Biochemist: The target is a lipoprotein from Vibrionaceae, possibly one domain of it: MLKRFALILSLTSSLTFACGLHQDTGFSLVTEPGSLEVFGNVITARQDDEFNNLNKPDHFRLFAIKAALAKPHPSKIEFNLFEAIKGHYSQVKLEKGVDVSGRDTLPTEEDLLLITELDVFDALATGTISWDHATLNGLVIINGPQDKREQLEDWLSDIFEG

The starting binder is a nanobody: DVQLVESGGGLVQPGGSLRLSCAYSGSNYRIKTMDWYRQAPGKERELVAGIGVLRTFYADSTNYADSVKGRFTISRDSAKNTVYLQMNSLKPEDTAVYYCNAKARRKGSDYNYWGQGTQVTVSS

Predicted starting complex, target first:
């Protein structure tokens, strides 16, 4: 359903595309390259109750995420988070422990961007799903310069082995 | 271990085309990049083209040596565990042994794997 539009959107780096369902459309859908696939895949995974965290408030999800990211690792790198369904950007800073805070500005092509949702990220942090599961099922995408994407992948794949 | 097998080399006239293939096996590793290198007699091995193949990349990231841009195209078929190098408008200076390389990660460490090479000869 979203296949062709997602590919086209990867070529229009500065445009937002409003994509709606039937009569109940999302009038201000914010997208990034690959985010529409993540959007659809996360909805499917939620319908199948894959994350076991439906009733967990976001501040508890963030607590688990920060705890997992706080563990020492040689490949740590600061990144941005884009919540593909919510349309929300956050910055992940590492200067004084792990800090996750909102970002109101759009990222550029030079920004390292993890595209997912907080329930997916929490499920990774708690070991409910593995990195291999999340990547095989299109629940996470990473955008940015190739060397930075590889470094973030090294970090996250190592800590989220399952 | 990751094993790499190149094929598709041969003798071709200038202006001709060849398609090299690199089949990889040993899927216990997370492959990060696949590269083609070449080595002409008396020269050092040089990068020709590379492709980033991690599943989290929305689109594959490719790079090329200046000497081959516009003539060579790297691509992959993940279903067949194969990377391709399409070589068009071949010149005598493209004559070399072409090697496939994989950078892979397992248990927190990076590894490089090399194929045995395939000969490409461009001569009239």
């Amino acid at each position: 359903m979203l296949k062709r539009f997602a590919l086209i959107l990867s070529l229009t780096s500065s445009l937002t595309f409003a994509c709606g369902l039937h009569q109940d459309t999302g009038f201000s859908l914010v997208t990034e390259p690959g985010s529409l696939e993540v959007f659809g895949n996360v909805i499917t995974a939620r319908q199948d109750d894959e994350f076991n965290n439906l009733n967990k408030p976001d501040h508890f999800r963030l607590f688990a995420i920060k705890a997992a990211l706080a563990k020492p690792h040689p490949s740590k790198i600061e990144f941005n988070l884009f919540e593909a369904i919510k349309g929300h950007y956050s910055q992940v800073k590492l200067e004084k422990g792990v800090d996750v805070s909102g970002r109101d500005t759009l990222p550029t092509e030079e920004d390292l961007l993890l595209i997912t949702e907080l329930d997916v990220f929490d499920a990774l942090a708690t070991g409910t799903i593995s990195w291999d599961h999340a990547t095989l099922n299109g629940l996470v995408i990473i955008n940015g310069p190739q060397d930075k994407r590889e470094q973030l992948e090294d970090w996250l794949s190592d800590i989220f082995e399952g | 271990d990751v094993q790499l097998v190149e094929s598709g080399g041969g003798l071709v006239q200038p202006g001709g085309s060849l398609r090299l293939s690199c089949a990889y096996s040993g899927s216990n590793y997370r492959i990060k990049t696949m590269d083609w290198y070449r080595q002409a007699p008396g020269k050092e091995r040089e990068l020709v083209a590379g492709i980033g193949v991690l599943r989290t990349f929305y689109a594959d990231s490719t790079n090329y040596a200046d000497s081959v841009k516009g003539r060579f195209t790297i691509s992959r078929d993940s279903a067949k565990n194969t990377v391709y190098l399409q070589m068009n408008s071949l010149k005598p200076e493209d004559t070399a042994v072409y090697y496939c390389n994989a950078k892979a990660r397992r248990k927190g460490s990076d590894y490089n794997y090399w194929g045995q090479g395939t000969q490409v000869t461009v001569s009239s």

Structural biologist: Every structure here is a computed model of the complex, and every outcome is a prediction rather than a measurement.

Biochemist: Numbering each chain sequentially, what does F57R in the binder's CDR2 do?

Structural biologist: Predicted affinity is lower. F57 rests against target Q146 and R149, whereas the mutant has no reliable pose. Arginine may sacrifice that ring packing while bringing positive charge near R149.

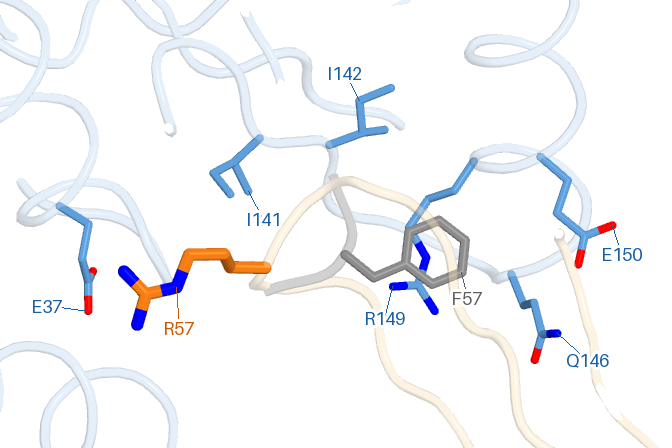
F57R is overlaid on the parent's pose near target Q146 and R149, with the old side chain gray, the new one orange and target residues blue. Only one of the repeated predictions is pictured each time, with dashes for its possible hydrogen bonds; a bond that most other predictions lack is treated as absent in the text.

Biochemist: And Y58S, next door?

Structural biologist: It is level by the score. Tyrosine lies against target P33, G34 and I141, while serine hydrogen-bonds to N143, perhaps compensating for the lost packing. The starting design remains the parent.

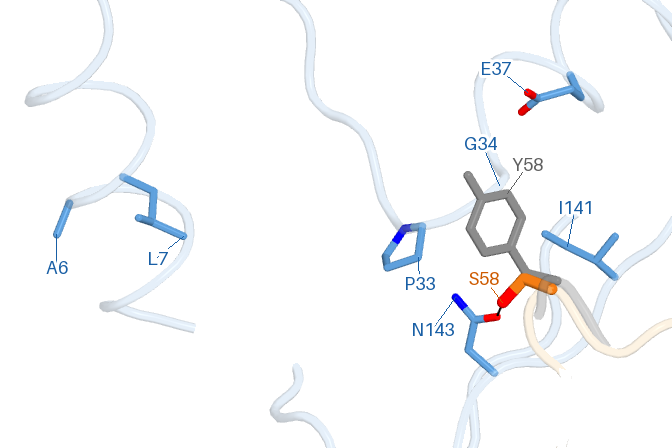
Y58S is shown with target P33, G34, I141 and N143.

Biochemist: What about Y58L+R105N, which also reaches into CDR3?

Structural biologist: That is far inferior by the score, with no dependable placement. It removes both the tyrosine ring and R105's salt bridges to target D154 and D158, so the blame can't be divided.

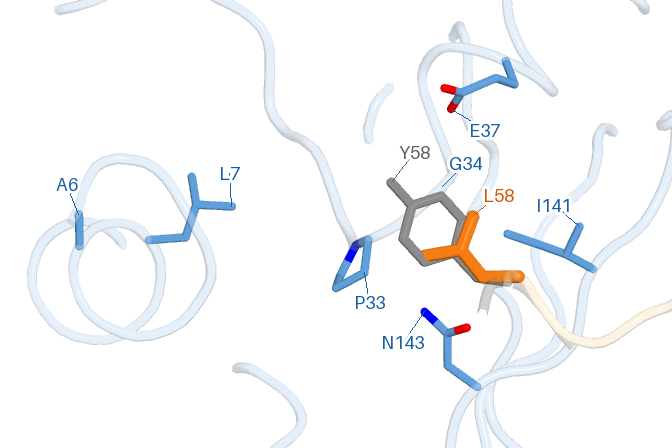
Y58L is shown near target P33, G34 and I141.

Biochemist: How does T56W+R105H fare?

Structural biologist: It has lower predicted affinity, and its pose is uncertain. In the parent's CDR2, T56 nestles among target W131, T135, I141 and I142 and hydrogen-bonds to E153. Tryptophan may be too bulky there, and mostly neutral histidine may not sustain R105's salt bridges.

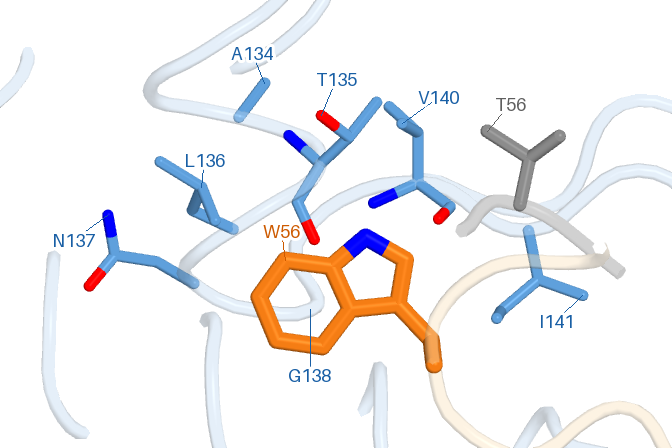
T56W is overlaid on the parent's pose beside target T135, L136 and I141.

Biochemist: Suppose the step is R105K alone.

Structural biologist: Predicted affinity is much lower, and no convincing pose emerges. Lysine keeps the charge, so arginine's reach and forked guanidinium group probably matter for engaging both target D154 and D158.

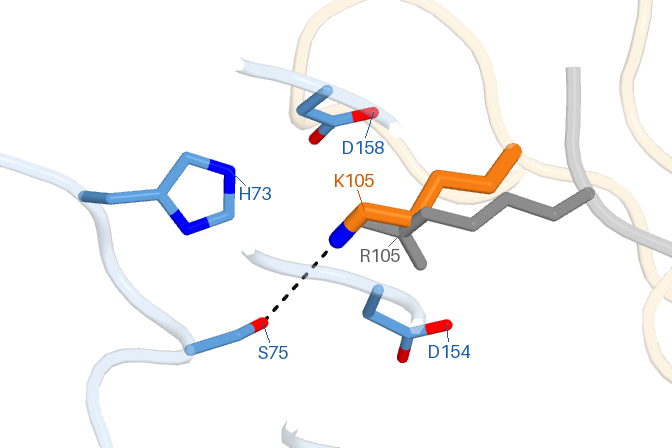
R105K is shown with target D154 and D158.

Biochemist: What happens with K32F+T56I, in CDR1 and CDR2?

Structural biologist: By the score it is far inferior, and its placement is unresolved. K32 touches target E150 and forms a salt bridge with D154, while T56 hydrogen-bonds to target E153. Hydrophobic replacements can supply neither polar interaction, so either could be responsible.

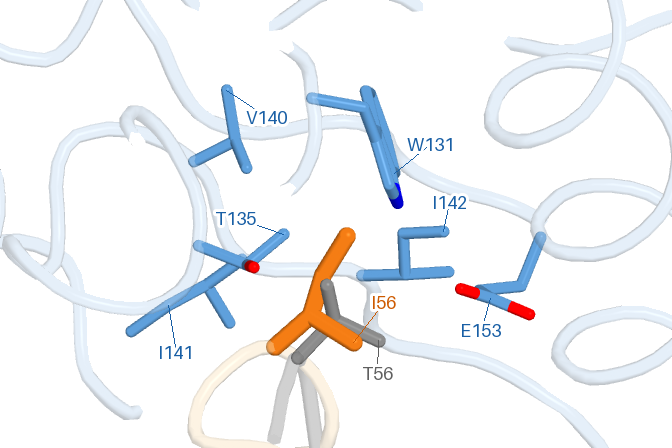
T56I is shown among target W131, T135, I142 and E153.

Biochemist: And Y58W+G108E, in CDR2 and CDR3?

Structural biologist: This pair is superior by the score and becomes the parent. W58 stays against target P33 and G34, exchanging I141 for E37. E108 leans on target D158, which glycine only grazes, although this brings like charges together. Binder T56 also stops packing against target E153. The broader ring may help, but neither mutation is tested alone.

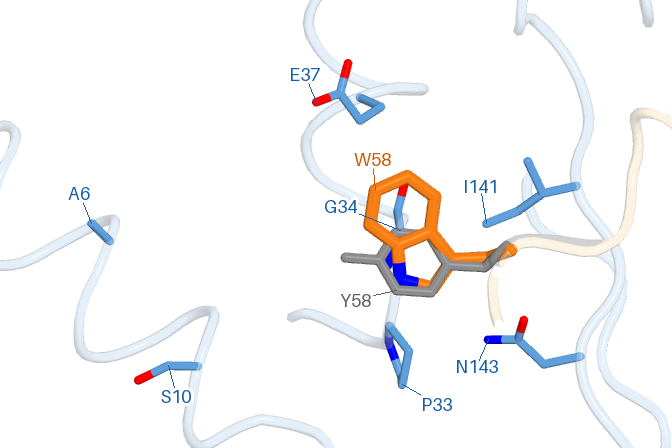
Y58W is shown with target P33, G34, E37 and I141.

Biochemist: On that parent, what does L54R in CDR2 do?

Structural biologist: Predicted affinity is far lower. Arginine keeps leucine's contact with target E153 and adds salt bridges to E153 and D154, while binder T56 and F57 gain some packing. However, binder R30 loses its packing on target E153 and its hydrogen bond to S157, and T56 loses target I141. The new arginine may be competing with R30 for the same acidic patch.

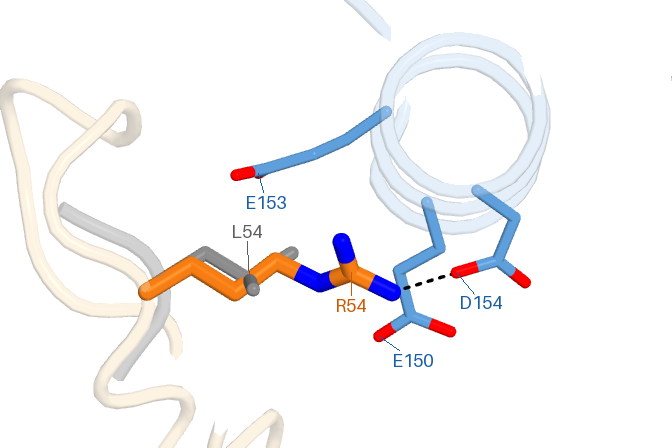
L54R is shown beside target E150, E153 and D154.

Biochemist: How does R105K behave in this background?

Structural biologist: It is inferior by the score. Lysine still touches target D154 but forms a salt bridge only with D158, and binder E108 loses its packing on D158. That supports the idea that arginine serves both aspartates better.

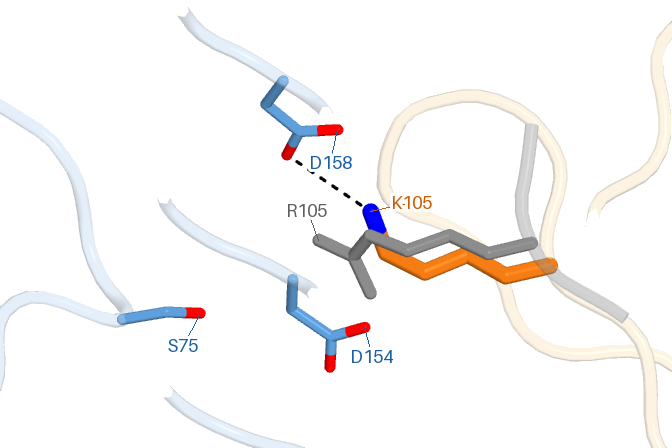
R105K is shown with target S75, D154 and D158.

Biochemist: What about R30I+W58L, in CDR1 and CDR2?

Structural biologist: Predicted affinity is much lower, with no trustworthy pose. Isoleucine can't reproduce R30's salt bridge to target E153 or hydrogen bond to S157, and leucine offers less surface than tryptophan to target P33, G34 and E37. Either loss could matter.

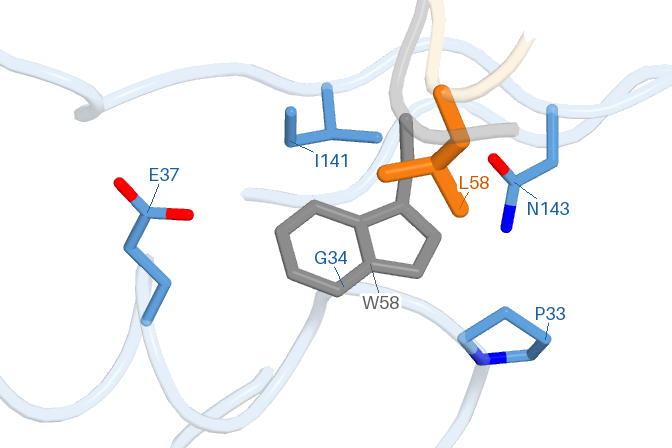
W58L is shown near target P33, G34 and E37.

Biochemist: And R55I+F57Y, both in CDR2?

Structural biologist: That step is far inferior by the score. R55 forms a salt bridge with target D132, hydrogen-bonds to T135 and lies against L136. Isoleucine lacks those polar groups, while tyrosine adds a hydroxyl to the ring facing target Q146 and R149. Without a settled pose, the cause stays open.

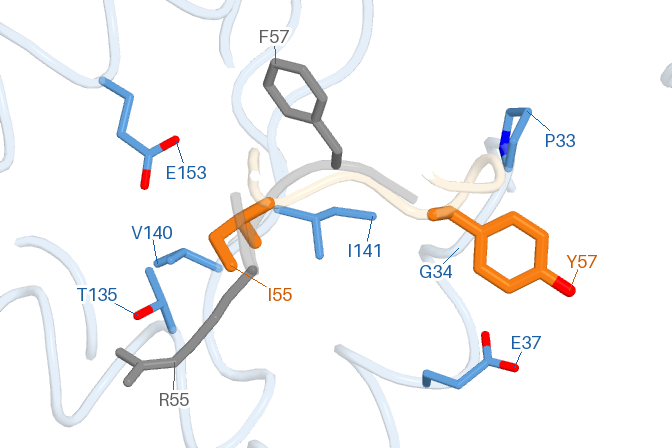
R55I+F57Y is shown with target T135, V140, I141 and E153.

Biochemist: What does R105S give?

Structural biologist: Lower predicted affinity. Serine only brushes target D154, and both salt bridges disappear, which is the likely cost. Binder E108 also shifts from target D158 to P74.

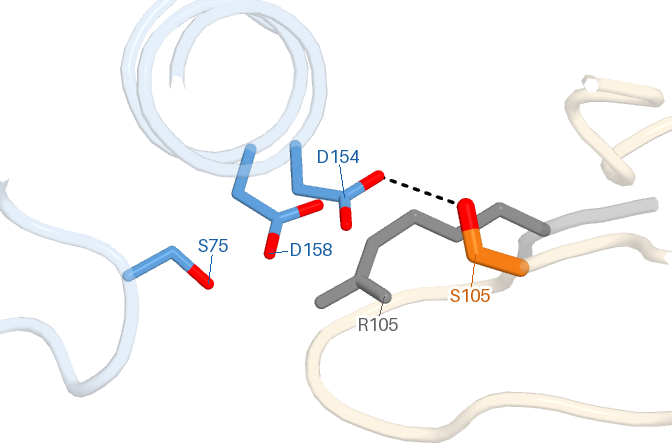
R105S is shown near target S75, D154 and D158.

Biochemist: And R105T?

Structural biologist: It is far inferior by the score. Threonine likewise gives up both salt bridges. Binder E108 leaves target D158 for P74 and a hydrogen bond to H73, and binder D110 no longer sits near target D154. The contacts don't explain why it fares worse than serine.

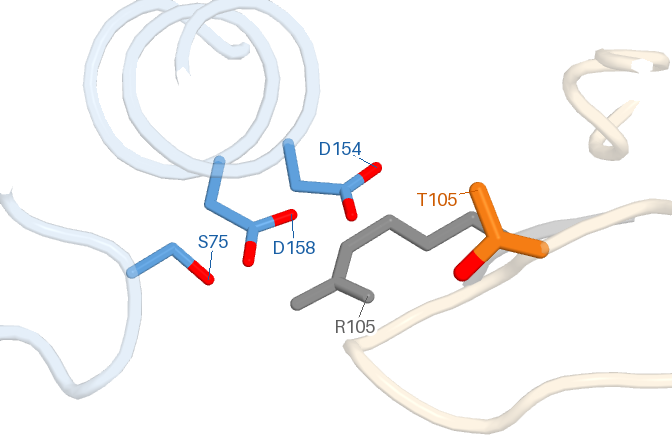
R105T is shown beside target S75, D154 and D158.

Biochemist: Back in CDR2, how does T56V+F57L do?

Structural biologist: Predicted affinity is lower. Valine fills threonine's site and keeps the backbone hydrogen bond with target I142, but has no hydroxyl for E153. Leucine retains target R149 but loses Q146. The hydroxyl, the ring or both may be what counts.

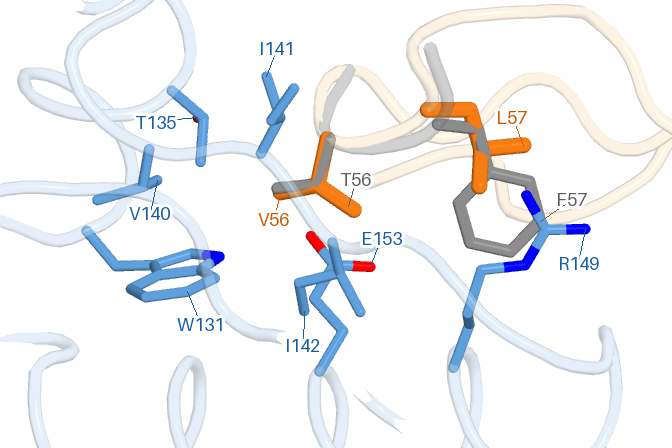
T56V+F57L is shown with target I141, I142, R149 and E153.

Biochemist: What about L54T?

Structural biologist: Predicted affinity is essentially unchanged, so the parent keeps leucine. Threonine preserves the contact with target E153 and adds a hydrogen bond to it, and binder T56 regains packing there. Position 54 seems to accept either neutral residue.

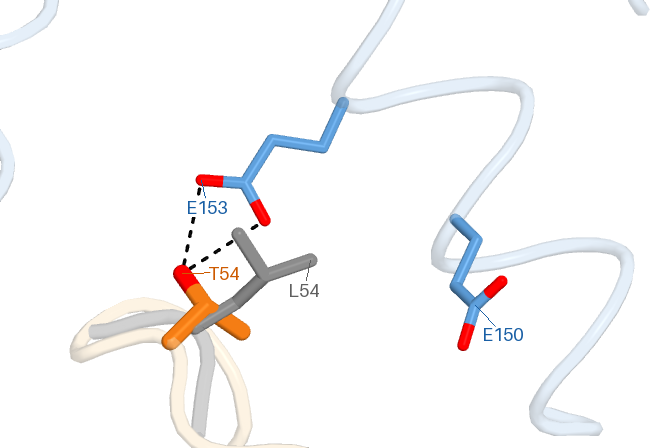
L54T is shown beside target E150 and E153.

Biochemist: And M34I, in CDR1?

Structural biologist: It is superior by the score and is carried into the parent. Neither residue makes steady contact with the target, so the contacts offer no explanation. Isoleucine might support the loops through the nanobody's own packing, but that is conjecture.

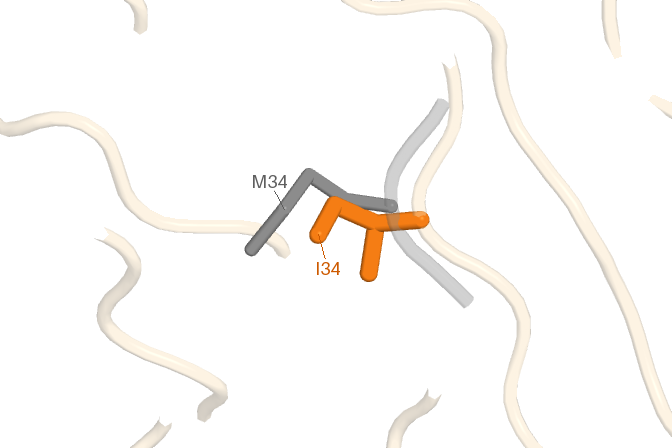
M34I is shown with no target residue close enough to draw.

Biochemist: What does D110N in CDR3 do?

Structural biologist: It roughly ties by the score and isn't kept. D110 sits near the like-charged target D154, which asparagine scarcely touches. Any repulsion there seems to cost little.

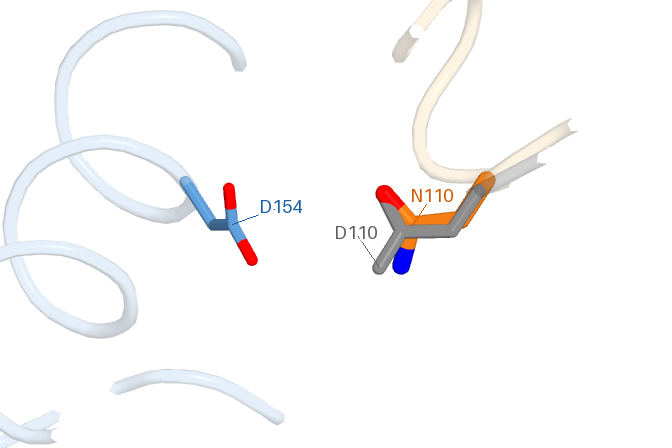
D110N is shown with target D154.

Biochemist: And A59V, in CDR2?

Structural biologist: Predicted affinity is higher, so valine joins the parent. Both residues make the same backbone hydrogen bond to target R149, leaving the gain unexplained by contacts. A branched side chain may steady the local backbone.

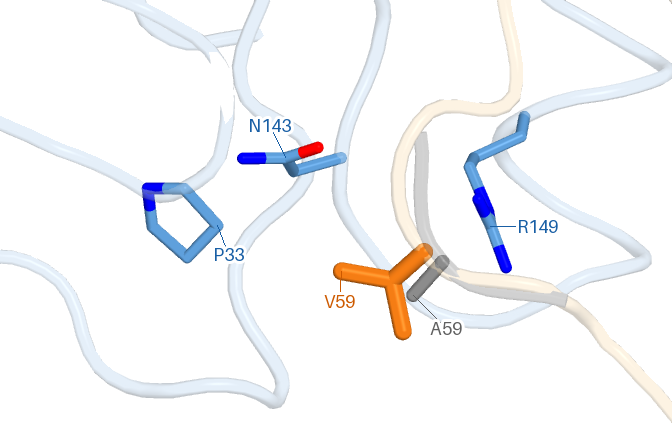
A59V is shown near target P33, N143 and R149.

Biochemist: Which design is best overall?

Structural biologist: The one carrying M34I+Y58W+A59V+G108E. It is far superior to the start by the score, and its interface is confidently modeled: DVQLVESGGGLVQPGGSLRLSCAYSGSNYRIKTIDWYRQAPGKERELVAGIGVLRTFWVDSTNYADSVKGRFTISRDSAKNTVYLQMNSLKPEDTAVYYCNAKARRKESDYNYWGQGTQVTVSS

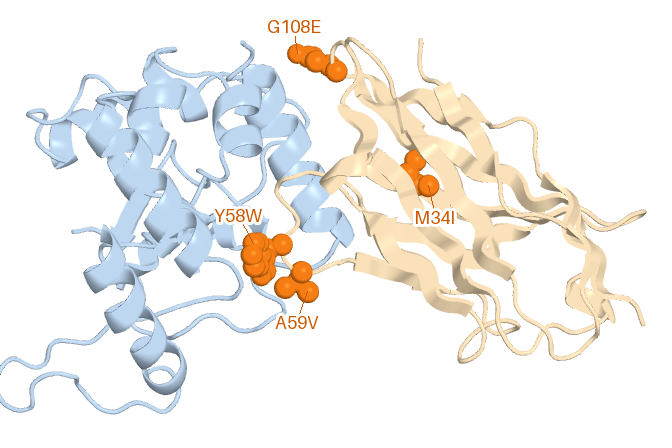
The final complex is shown with the target pale blue, the binder pale orange and the side chains of M34I+Y58W+A59V+G108E as orange spheres.

Biochemist: So what does this target want from a binder?

Structural biologist: The predictions favor well-placed positive charge along the target's acidic helix, at E150, E153, D154 and D158. The clearest case is binder R105, where lysine, serine and threonine all fall short. Binder R30, K32 and K103 face the same helix, though none is tested alone.

In CDR2, they favor keeping R55 against target T135 and L136, the small hydroxyl-bearing T56 at target I142 and E153, and the F57 ring against target Q146 and R149. The evidence for R55 and T56 comes only from paired mutations. Binder W58 is favored together with E108, and the branched I34 and V59 each help without a new contact of their own.

They argue against arginine at binder position 54 or 57, and against trading the charged and hydrogen-bonding anchors for hydrophobic residues. Even on this acidic surface, extra salt bridges can come with lower predicted affinity, so check what the neighboring residues lose.